# Shaping a minibinder against PurS

An asparagine on a loop offered its polar side chain among leucine, proline, valine and methionine neighbours. It marked the site on the target, phosphoribosylformylglycinamidine synthase subunit PurS from Chitinophagaceae, that a 65-residue minibinder faced with two helices. All structures and binding outcomes here were computed rather than measured.

Target sequence: MTYTVQVKVMPLKELLDPQGKAVMGGLQNLGLGNIQDVRVGKNITLQVEANTPDQAKAIAEEASKKLLANPVMEYFEVVIS

Starting binder: SSFDDLSASELEVKLAMYAEDIRNYEDALRAAKEGRFDAREVRRQLRMARRNYDEVLEVYRRQRR

Structure prediction before any mutation:
């Protein structure tokens, strides 16, 4: 059975996010100065063959740890829809 | 350890991802010097990102011989 799994990958909260800072500057130049912070991440959609939703989630977590996220700079969250 | 399980092709994907992070920190450092961001924090994170890249690159080079 194929499950659709979303992996959200974000910069660690304690680290400065350079892309977020660049985007925030652009928003300020567009007159949207009330936006106080921007953090930019990736949403990675997986199609996972598995017997159960829990198995699909475990497979996505392994993919995230091995390839999709940089654990030095990022964290990830796995969501099944 | 997690890098040791990856093929050369998968390591190339990692290197490309980490290289983009380094470029973003280099741009942020330039902006910090001009816009009064905390350049010290950006430099610290840039060094961390470069070290992280070099670790992947070392594993990649070992796989190539």
């Amino acid at each position: 059975m194929t499950y659709t799994v979303q992996v959200k990958v974000m910069p660690l909260k304690e680290l400065l996010d350079p892309q977020g800072k660049a985007v925030m500057g652009g928003l300020q130049n567009l007159g949207l100065g009330n936006i106080q912070d921007v953090r930019v991440g990736k949403n990675i959609t997986l199609q996972v063959e598995a017997n159960t939703p829990d198995q699909a989630k475990a497979i996505a977590e392994e993919a995230s740890k091995k390839l999709l996220a940089n654990p030095v700079m990022e964290y990830f969250e796995v969501v099944i829809s | 350890s997690s890098f040791d399980d990856l093929s050369a092709s998968e390591l190339e994907v990692k290197l490309a991802m980490y290289a983009e992070d380094i470029r973003n920190y280099e741009d942020a450092l330039r902006a910090a010097k001009e816009g009064r961001f905390d350049a010290r924090e950006v430099r610290r994170q840039l060094r961390m990102a470069r070290r992280n890249y070099d670790e992947v690159l070392e594993v990649y080079r070992r796989q190539r011989r």

Each variant was made from the best design so far, called the baseline. Target residues are labelled as such, and all others belong to the binder.

## Helix 1 and the hydrophobic patch beside it

The change p.Lys14Arg replaced a helix 1 lysine that lay against target Leu67 and hydrogen-bonded to the backbone of target Leu67 and Ala69. It greatly weakened predicted affinity. The binder could no longer be placed reliably. Since the charge was preserved, the broader guanidinium group may have fitted poorly where lysine's compact tip had reached.

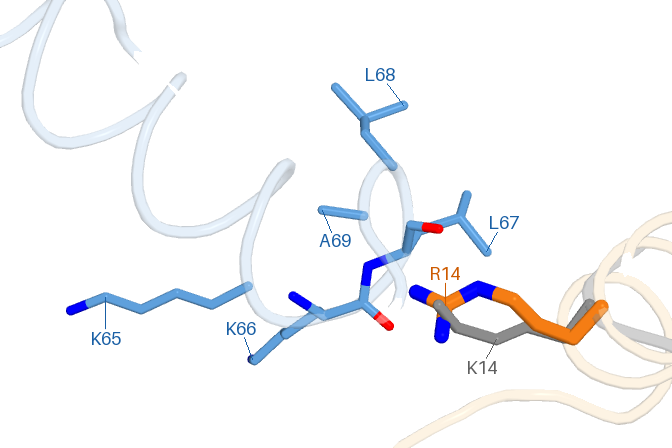
The p.Lys14Arg variant overlaid on the earlier pose, with the old side chain gray, the new one orange and target Lys65 to Ala69 blue. Each close-up shows one of several predicted models, with close polar atoms joined by dashes; the description keeps to bonds found in a majority of the models.

In p.Asp21Asn, an amide replaced a helix 1 carboxylate near the like-charged target Glu74. Under this change, computed affinity hardly moved. Asn21 only grazed target Met73, suggesting that removing the repulsion was not enough by itself.

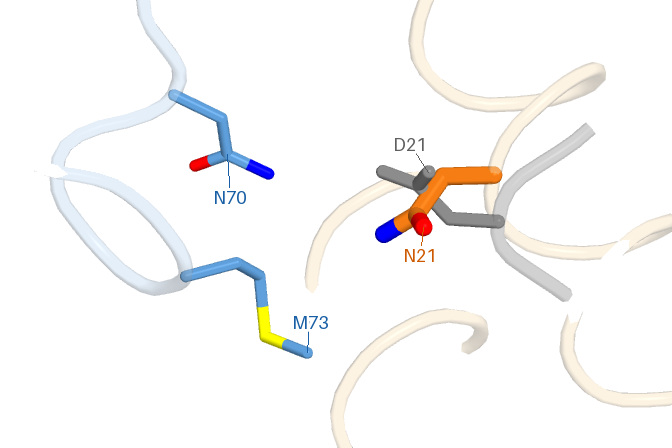
The p.Asp21Asn change beside target Asn70 and Met73.

The pair p.Glu10Arg/p.Met48Asp altered a helix 1 glutamate that brushed target Leu67 and a helix 2 methionine nestled against target Leu15, Val72 and Met73. Versus the baseline, it was predicted to bind far worse. No dependable complex emerged. Burying a carboxylate in a hydrophobic patch was the likelier cause, although neither change was tested alone.

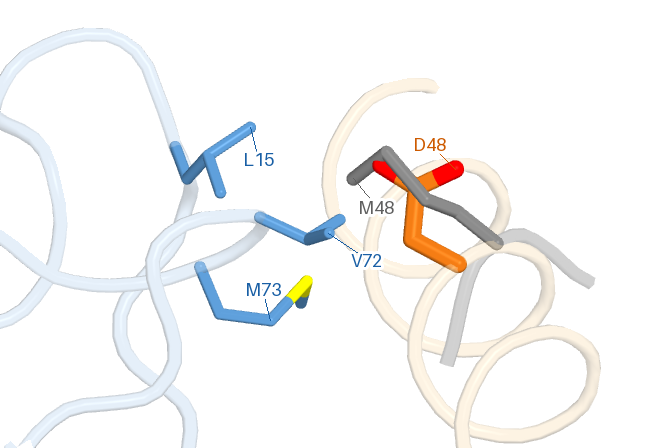
The p.Met48Asp change overlaid on the earlier pose, with target Leu15, Val72 and Met73.

## Around target Asn70 and Leu16

On helix 2, p.Asn52Ser shortened a residue that hydrogen-bonded to target Asn70 and rested on target Val72. Its modelled affinity came out ahead, and it became the baseline. Ser52 kept the hydrogen bond, although both it and Met48 lost their packing against target Val72, while Phe37 gained contact with target Leu16. The smaller side chain may have let the helix settle differently.

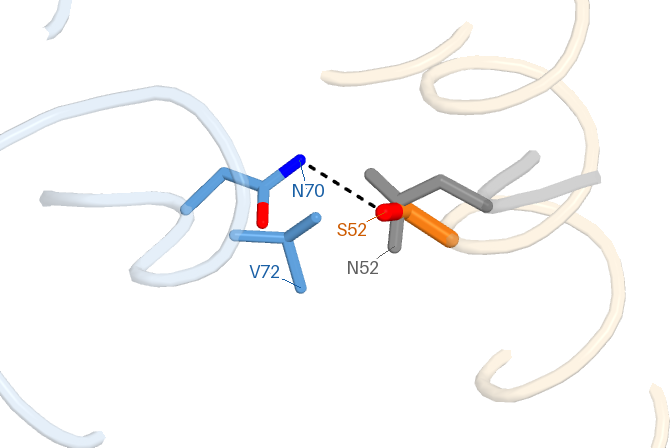
The p.Asn52Ser change with target Asn70 and Val72.

Next, p.Asp21Gln/p.Gln45Glu changed the aspartate near target Glu74 and a helix 2 glutamine that lay across target Leu15 and Leu16, hydrogen-bonding to the latter's backbone. The predicted verdict was an improved binder, and both changes were carried forward. Gln21 hydrogen-bonded to target Asn70 and Glu74, while Glu45 preserved the old contacts. Elsewhere, Glu20 formed a salt bridge with target Lys42, Tyr25 bonded to the backbone of target Leu16, and Ser52 met target Val72. At position 21, glutamine plausibly reached partners that the shorter asparagine had missed, though its contribution was not isolated.

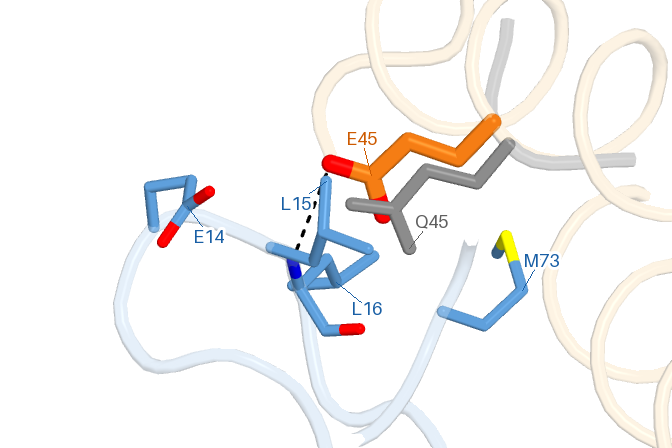
The p.Gln45Glu change with target Glu14, Leu15, Leu16 and Met73.

## Along helix 2

The variant p.Phe37Ile/p.Ala49Ser replaced a ring resting on target Leu16 and Lys21, and an alanine just touching target Met73. These changes sharply reduced predicted affinity. With no trustworthy pose, the cause stayed open: losing the aromatic surface or placing a hydroxyl beside a methionine could each have been costly.

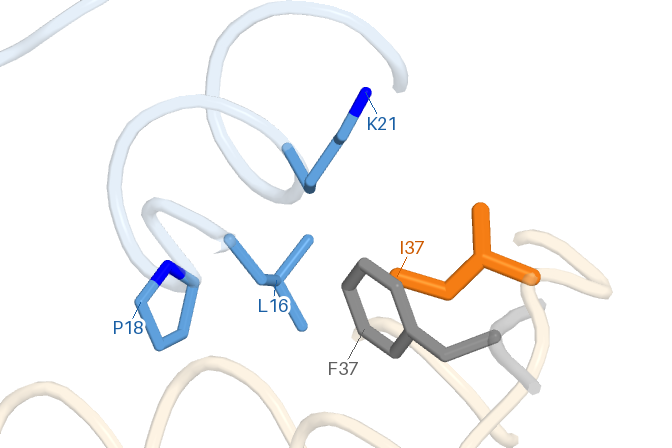
The p.Phe37Ile change with target Leu16, Pro18 and Lys21.

In p.Glu45Ala/p.Ser52Asn, the glutamate spanning target Leu15 and Leu16 was trimmed, and the serine contacting target Asn70 and Val72 reverted. Under this pair, computed affinity fell steeply. Ala45 lost the leucine packing and backbone hydrogen bond, merely skimming target Met73, and Lys14 lost its bond to target Ala69. Asn52 kept serine's contacts. That pointed toward position 45, although the reversion also undid an earlier gain.

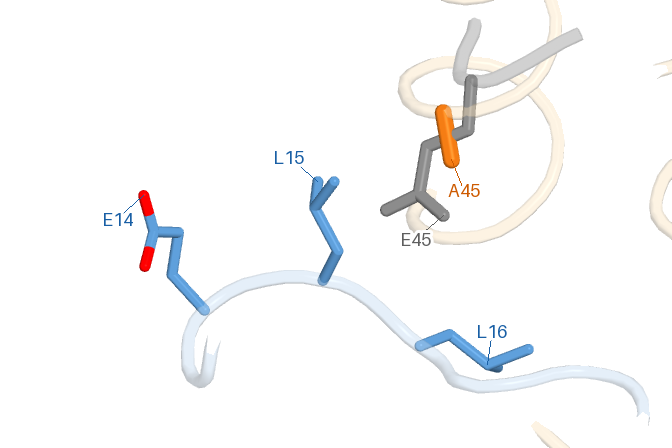
The p.Glu45Ala change with target Glu14, Leu15 and Leu16.

The pair p.Asp5Arg/p.Glu45Met reversed a loop charge that formed a salt bridge with target Lys66, and replaced the glutamate bonded to the backbone of target Leu16. Versus the baseline, it was expected to bind much worse. Arg5 found no stable partner. Met45 covered target Leu15, Leu16 and Met73 but made no hydrogen bond. Phe37 reached target Pro18, while the contacts recently gained by Glu20, Tyr25 and Ser52 disappeared. Extra hydrophobic contact apparently could not repay the combined polar losses.

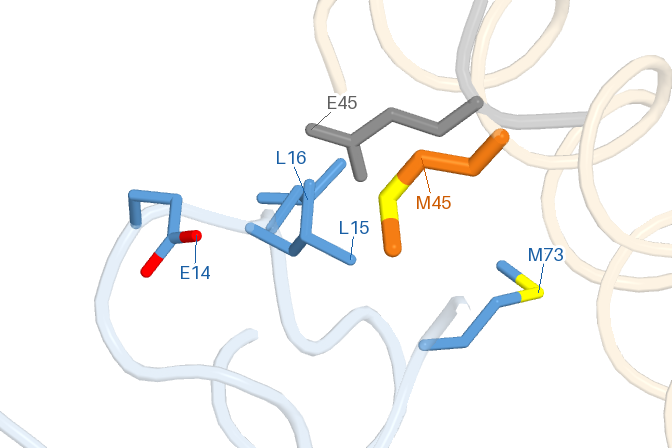
The p.Glu45Met change with target Glu14, Leu15, Leu16 and Met73.

## The flanks of the target loops

The variant p.Glu10Ala/p.Arg36Ser/p.Glu41Arg changed lightly engaged positions: Glu10 brushed target Leu67, Arg36 in the binder's loop had no lasting partner, and Glu41 on helix 2 grazed target Leu16. Its predicted affinity came out ahead, making it the new baseline. Arg41 lay on target Leu16 and hydrogen-bonded to the backbone of target Glu14, while Ala10 and Ser36 added no contacts. Arginine's long stem and hydrogen-donating tip offered a likely explanation, but the gain belonged to the group.

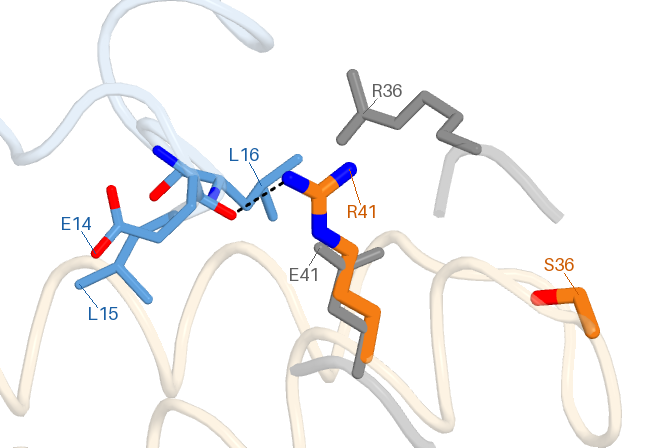
The p.Glu41Arg and p.Arg36Ser changes with target Glu14, Leu15 and Leu16.

In p.Tyr18Asp/p.Val42Ser, a helix 1 ring leaning on target Asn70 and a helix 2 valine at the edge of target Leu16 were replaced. The computed verdict was an impaired binder. Asp18 scarcely reached target Asn70, and Ser42 remained marginal. Ser2 gained a backbone bond to target Lys65 and Gln21 met target Met73, but Val13 left target Leu67 and Lys14 lost a backbone bond to target Lys66. Either change could have been responsible.

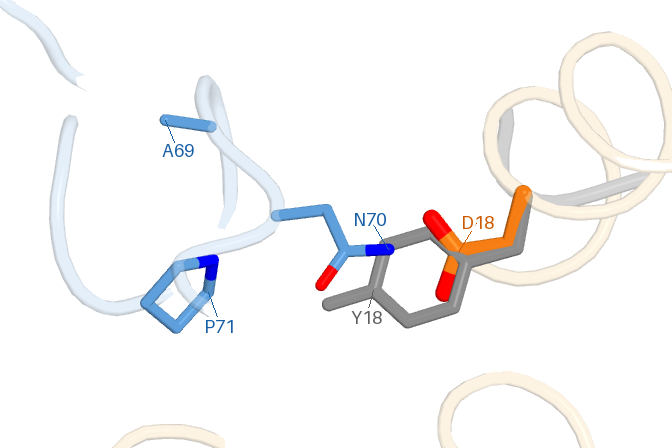
The p.Tyr18Asp change with target Ala69, Asn70 and Pro71.

The pair p.Asp38Ser/p.Arg41Met removed a helix 2 aspartate in slight contact with target Lys21 and the arginine engaging target Glu14 and Leu16. It weakened modelled affinity severely. No reliable bound arrangement was found. Methionine could not donate arginine's hydrogen bond, which may have mattered, as may the loss of negative charge near the target lysine.

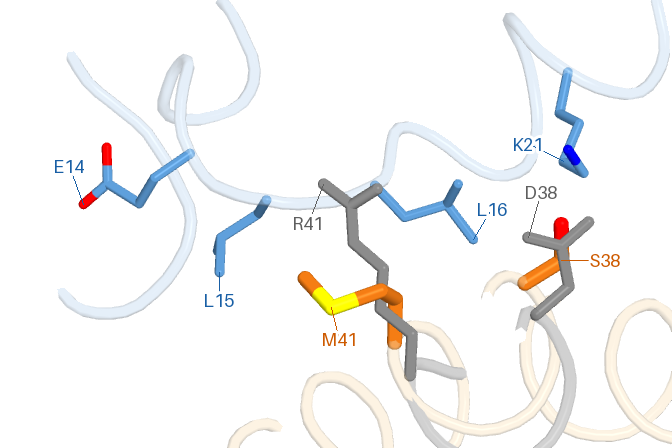
The p.Arg41Met and p.Asp38Ser changes overlaid on the earlier pose, with target Glu14, Leu15, Leu16 and Lys21.

The variant p.Phe3Tyr/p.Phe37Pro changed phenylalanines in the N-terminal loop and at the start of helix 2, neither consistently touching the target in this baseline. Under these changes, predicted affinity stayed about level, and the baseline stood. Neither new residue engaged the target. Lys14 lost its bond to target Lys66, and Met48 and Ser52 slipped off target Val72. The Phe37 ring therefore seemed dispensable, at least by this stage.

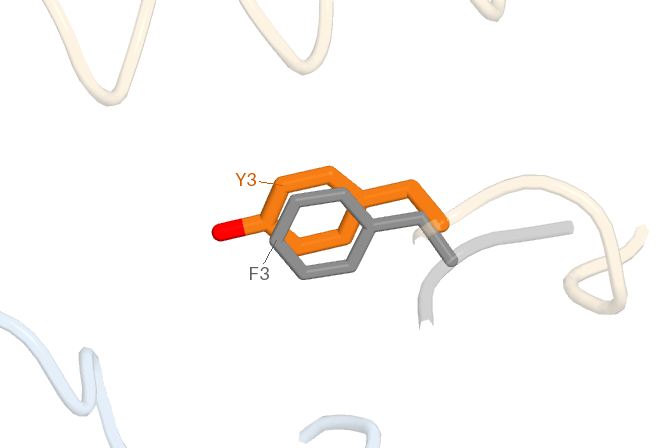
The p.Phe3Tyr change, with no target residue near enough to be drawn.

## The target's exposed backbone

In p.Lys14Ile/p.Glu45Ile, isoleucines replaced the lysine that bonded to the backbone of target Lys66 and the glutamate that bonded to that of target Leu16. Both had also rested on target leucines. Versus the baseline, the variant was predicted to bind far worse. It yielded no credible pose. Isoleucine's side chain could not supply either hydrogen bond, a likely problem given the earlier results at both positions.

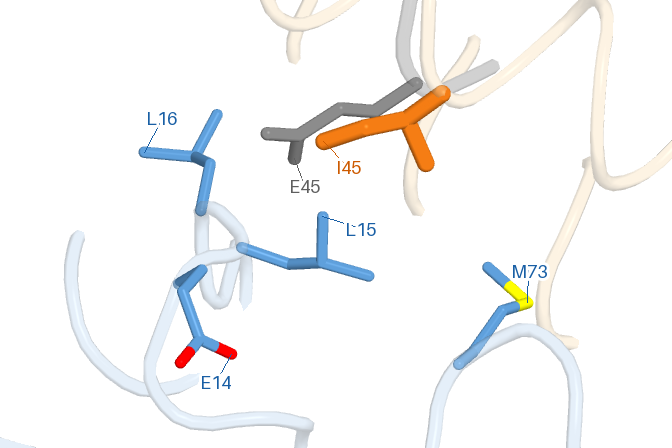
The p.Glu45Ile change with target Glu14, Leu15, Leu16 and Met73.

## The rim of the interface

The change p.Asp38Glu lengthened the acid that just reached target Lys21. Set against the baseline, its computed affinity came out about even, and it was not kept. Glu38 lay against target Lys21 and formed a salt bridge with it, while Val13 lost contact with target Leu67. Competition from water often limits what a peripheral salt bridge contributes, and may have done so here.

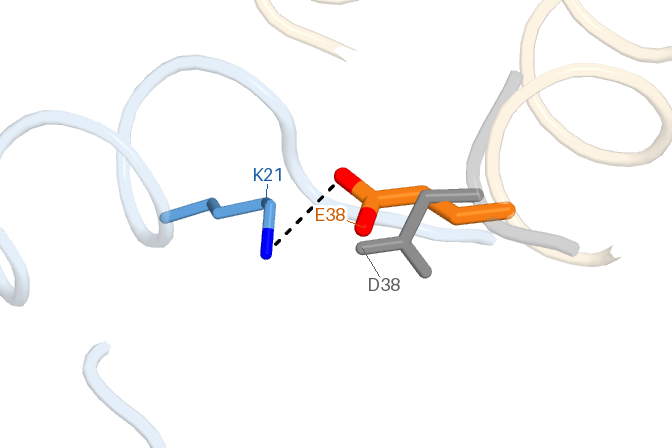
The p.Asp38Glu change beside target Lys21.

Taken alone, p.Val42Ser replaced the valine that skimmed target Leu16. The predicted verdict was a weaker binder. Ser42 still skimmed that leucine, Ala28 met target Pro18, and Val13 left target Leu67. These contacts did not explain the decline. However, this change could have accounted for the earlier p.Tyr18Asp/p.Val42Ser result, leaving the importance of Tyr18 unsettled.

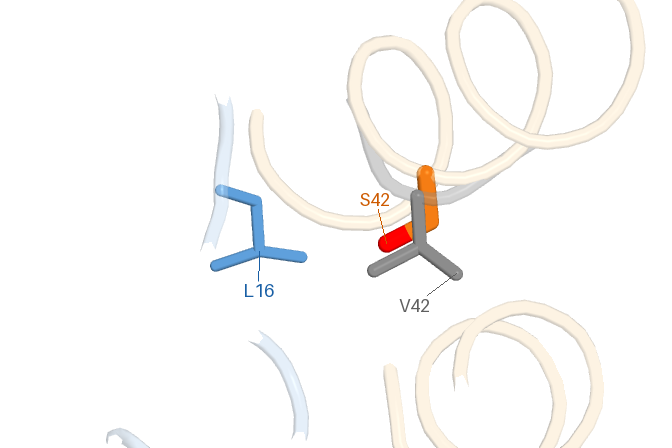
The p.Val42Ser change beside target Leu16.

The pair p.Asp4Glu/p.Asp38Glu lengthened a loop aspartate with no persistent target contact and the aspartate bordering target Lys21. It improved predicted affinity and became the baseline. Glu38 again formed its salt bridge and Val13 again left target Leu67. Glu4 stayed unengaged, but Ser2 now bonded to the backbone of target Lys65 and rested on target Lys66. Because p.Asp38Glu alone had been neutral, Glu4 probably contributed, alone or in combination, perhaps by repositioning the N-terminus.

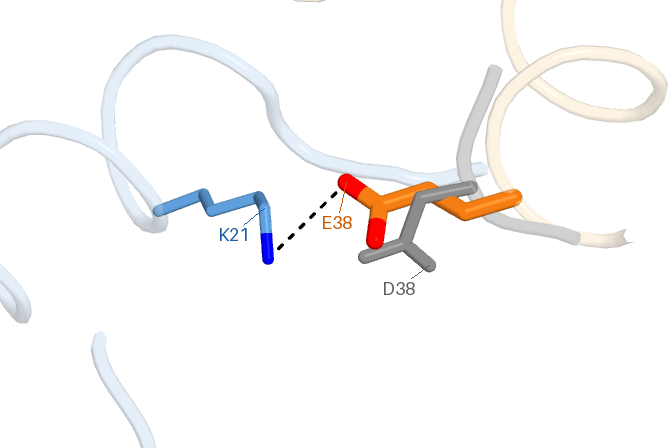
The p.Asp38Glu change of this pair, shown with target Lys21.

## The whole interface

That last variant was the best overall, with a confidently modelled interface and far better predicted binding than the start. It carried p.Asp4Glu/p.Glu10Ala/p.Asp21Gln/p.Arg36Ser/p.Asp38Glu/p.Glu41Arg/p.Gln45Glu/p.Asn52Ser.

Final binder: SSFEDLSASALEVKLAMYAEQIRNYEDALRAAKEGSFEARRVRRELRMARRSYDEVLEVYRRQRR

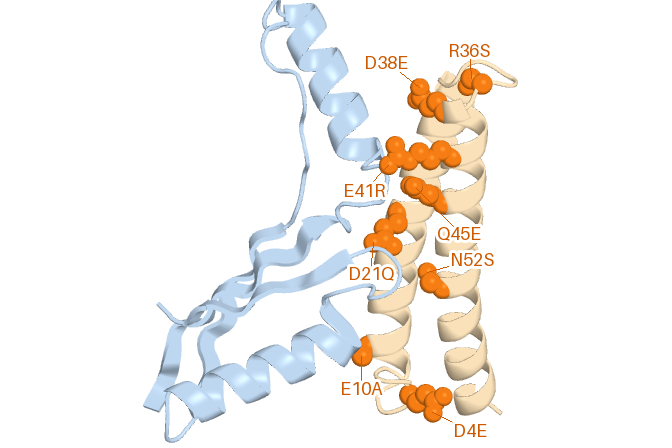
The final complex, with the target pale blue, the binder pale orange and side chains that differ from the start as orange spheres.

The predictions favored long side chains that lay across the target's leucines while their polar tips bonded to its backbone: Lys14 at target Lys66, Leu67 and Ala69, Arg41 at target Glu14, and Glu45 at target Leu16. Around target Asn70, they favored neutral hydrogen-bonding partners, a small serine at 52 and a longer glutamine at 21. The preferred design covered target Met73 with Tyr25, Met48 and Ala49, retained Val42, and combined Glu38, opposite target Lys21, with Glu4.

The predictions disfavored arginine at 14 and serine at 42, each tested alone. With less certainty, because the changes came in pairs, they also disfavored nonpolar residues at 14, 41 and 45, a charge at 48, a hydroxyl at 49 and charge reversal at 5.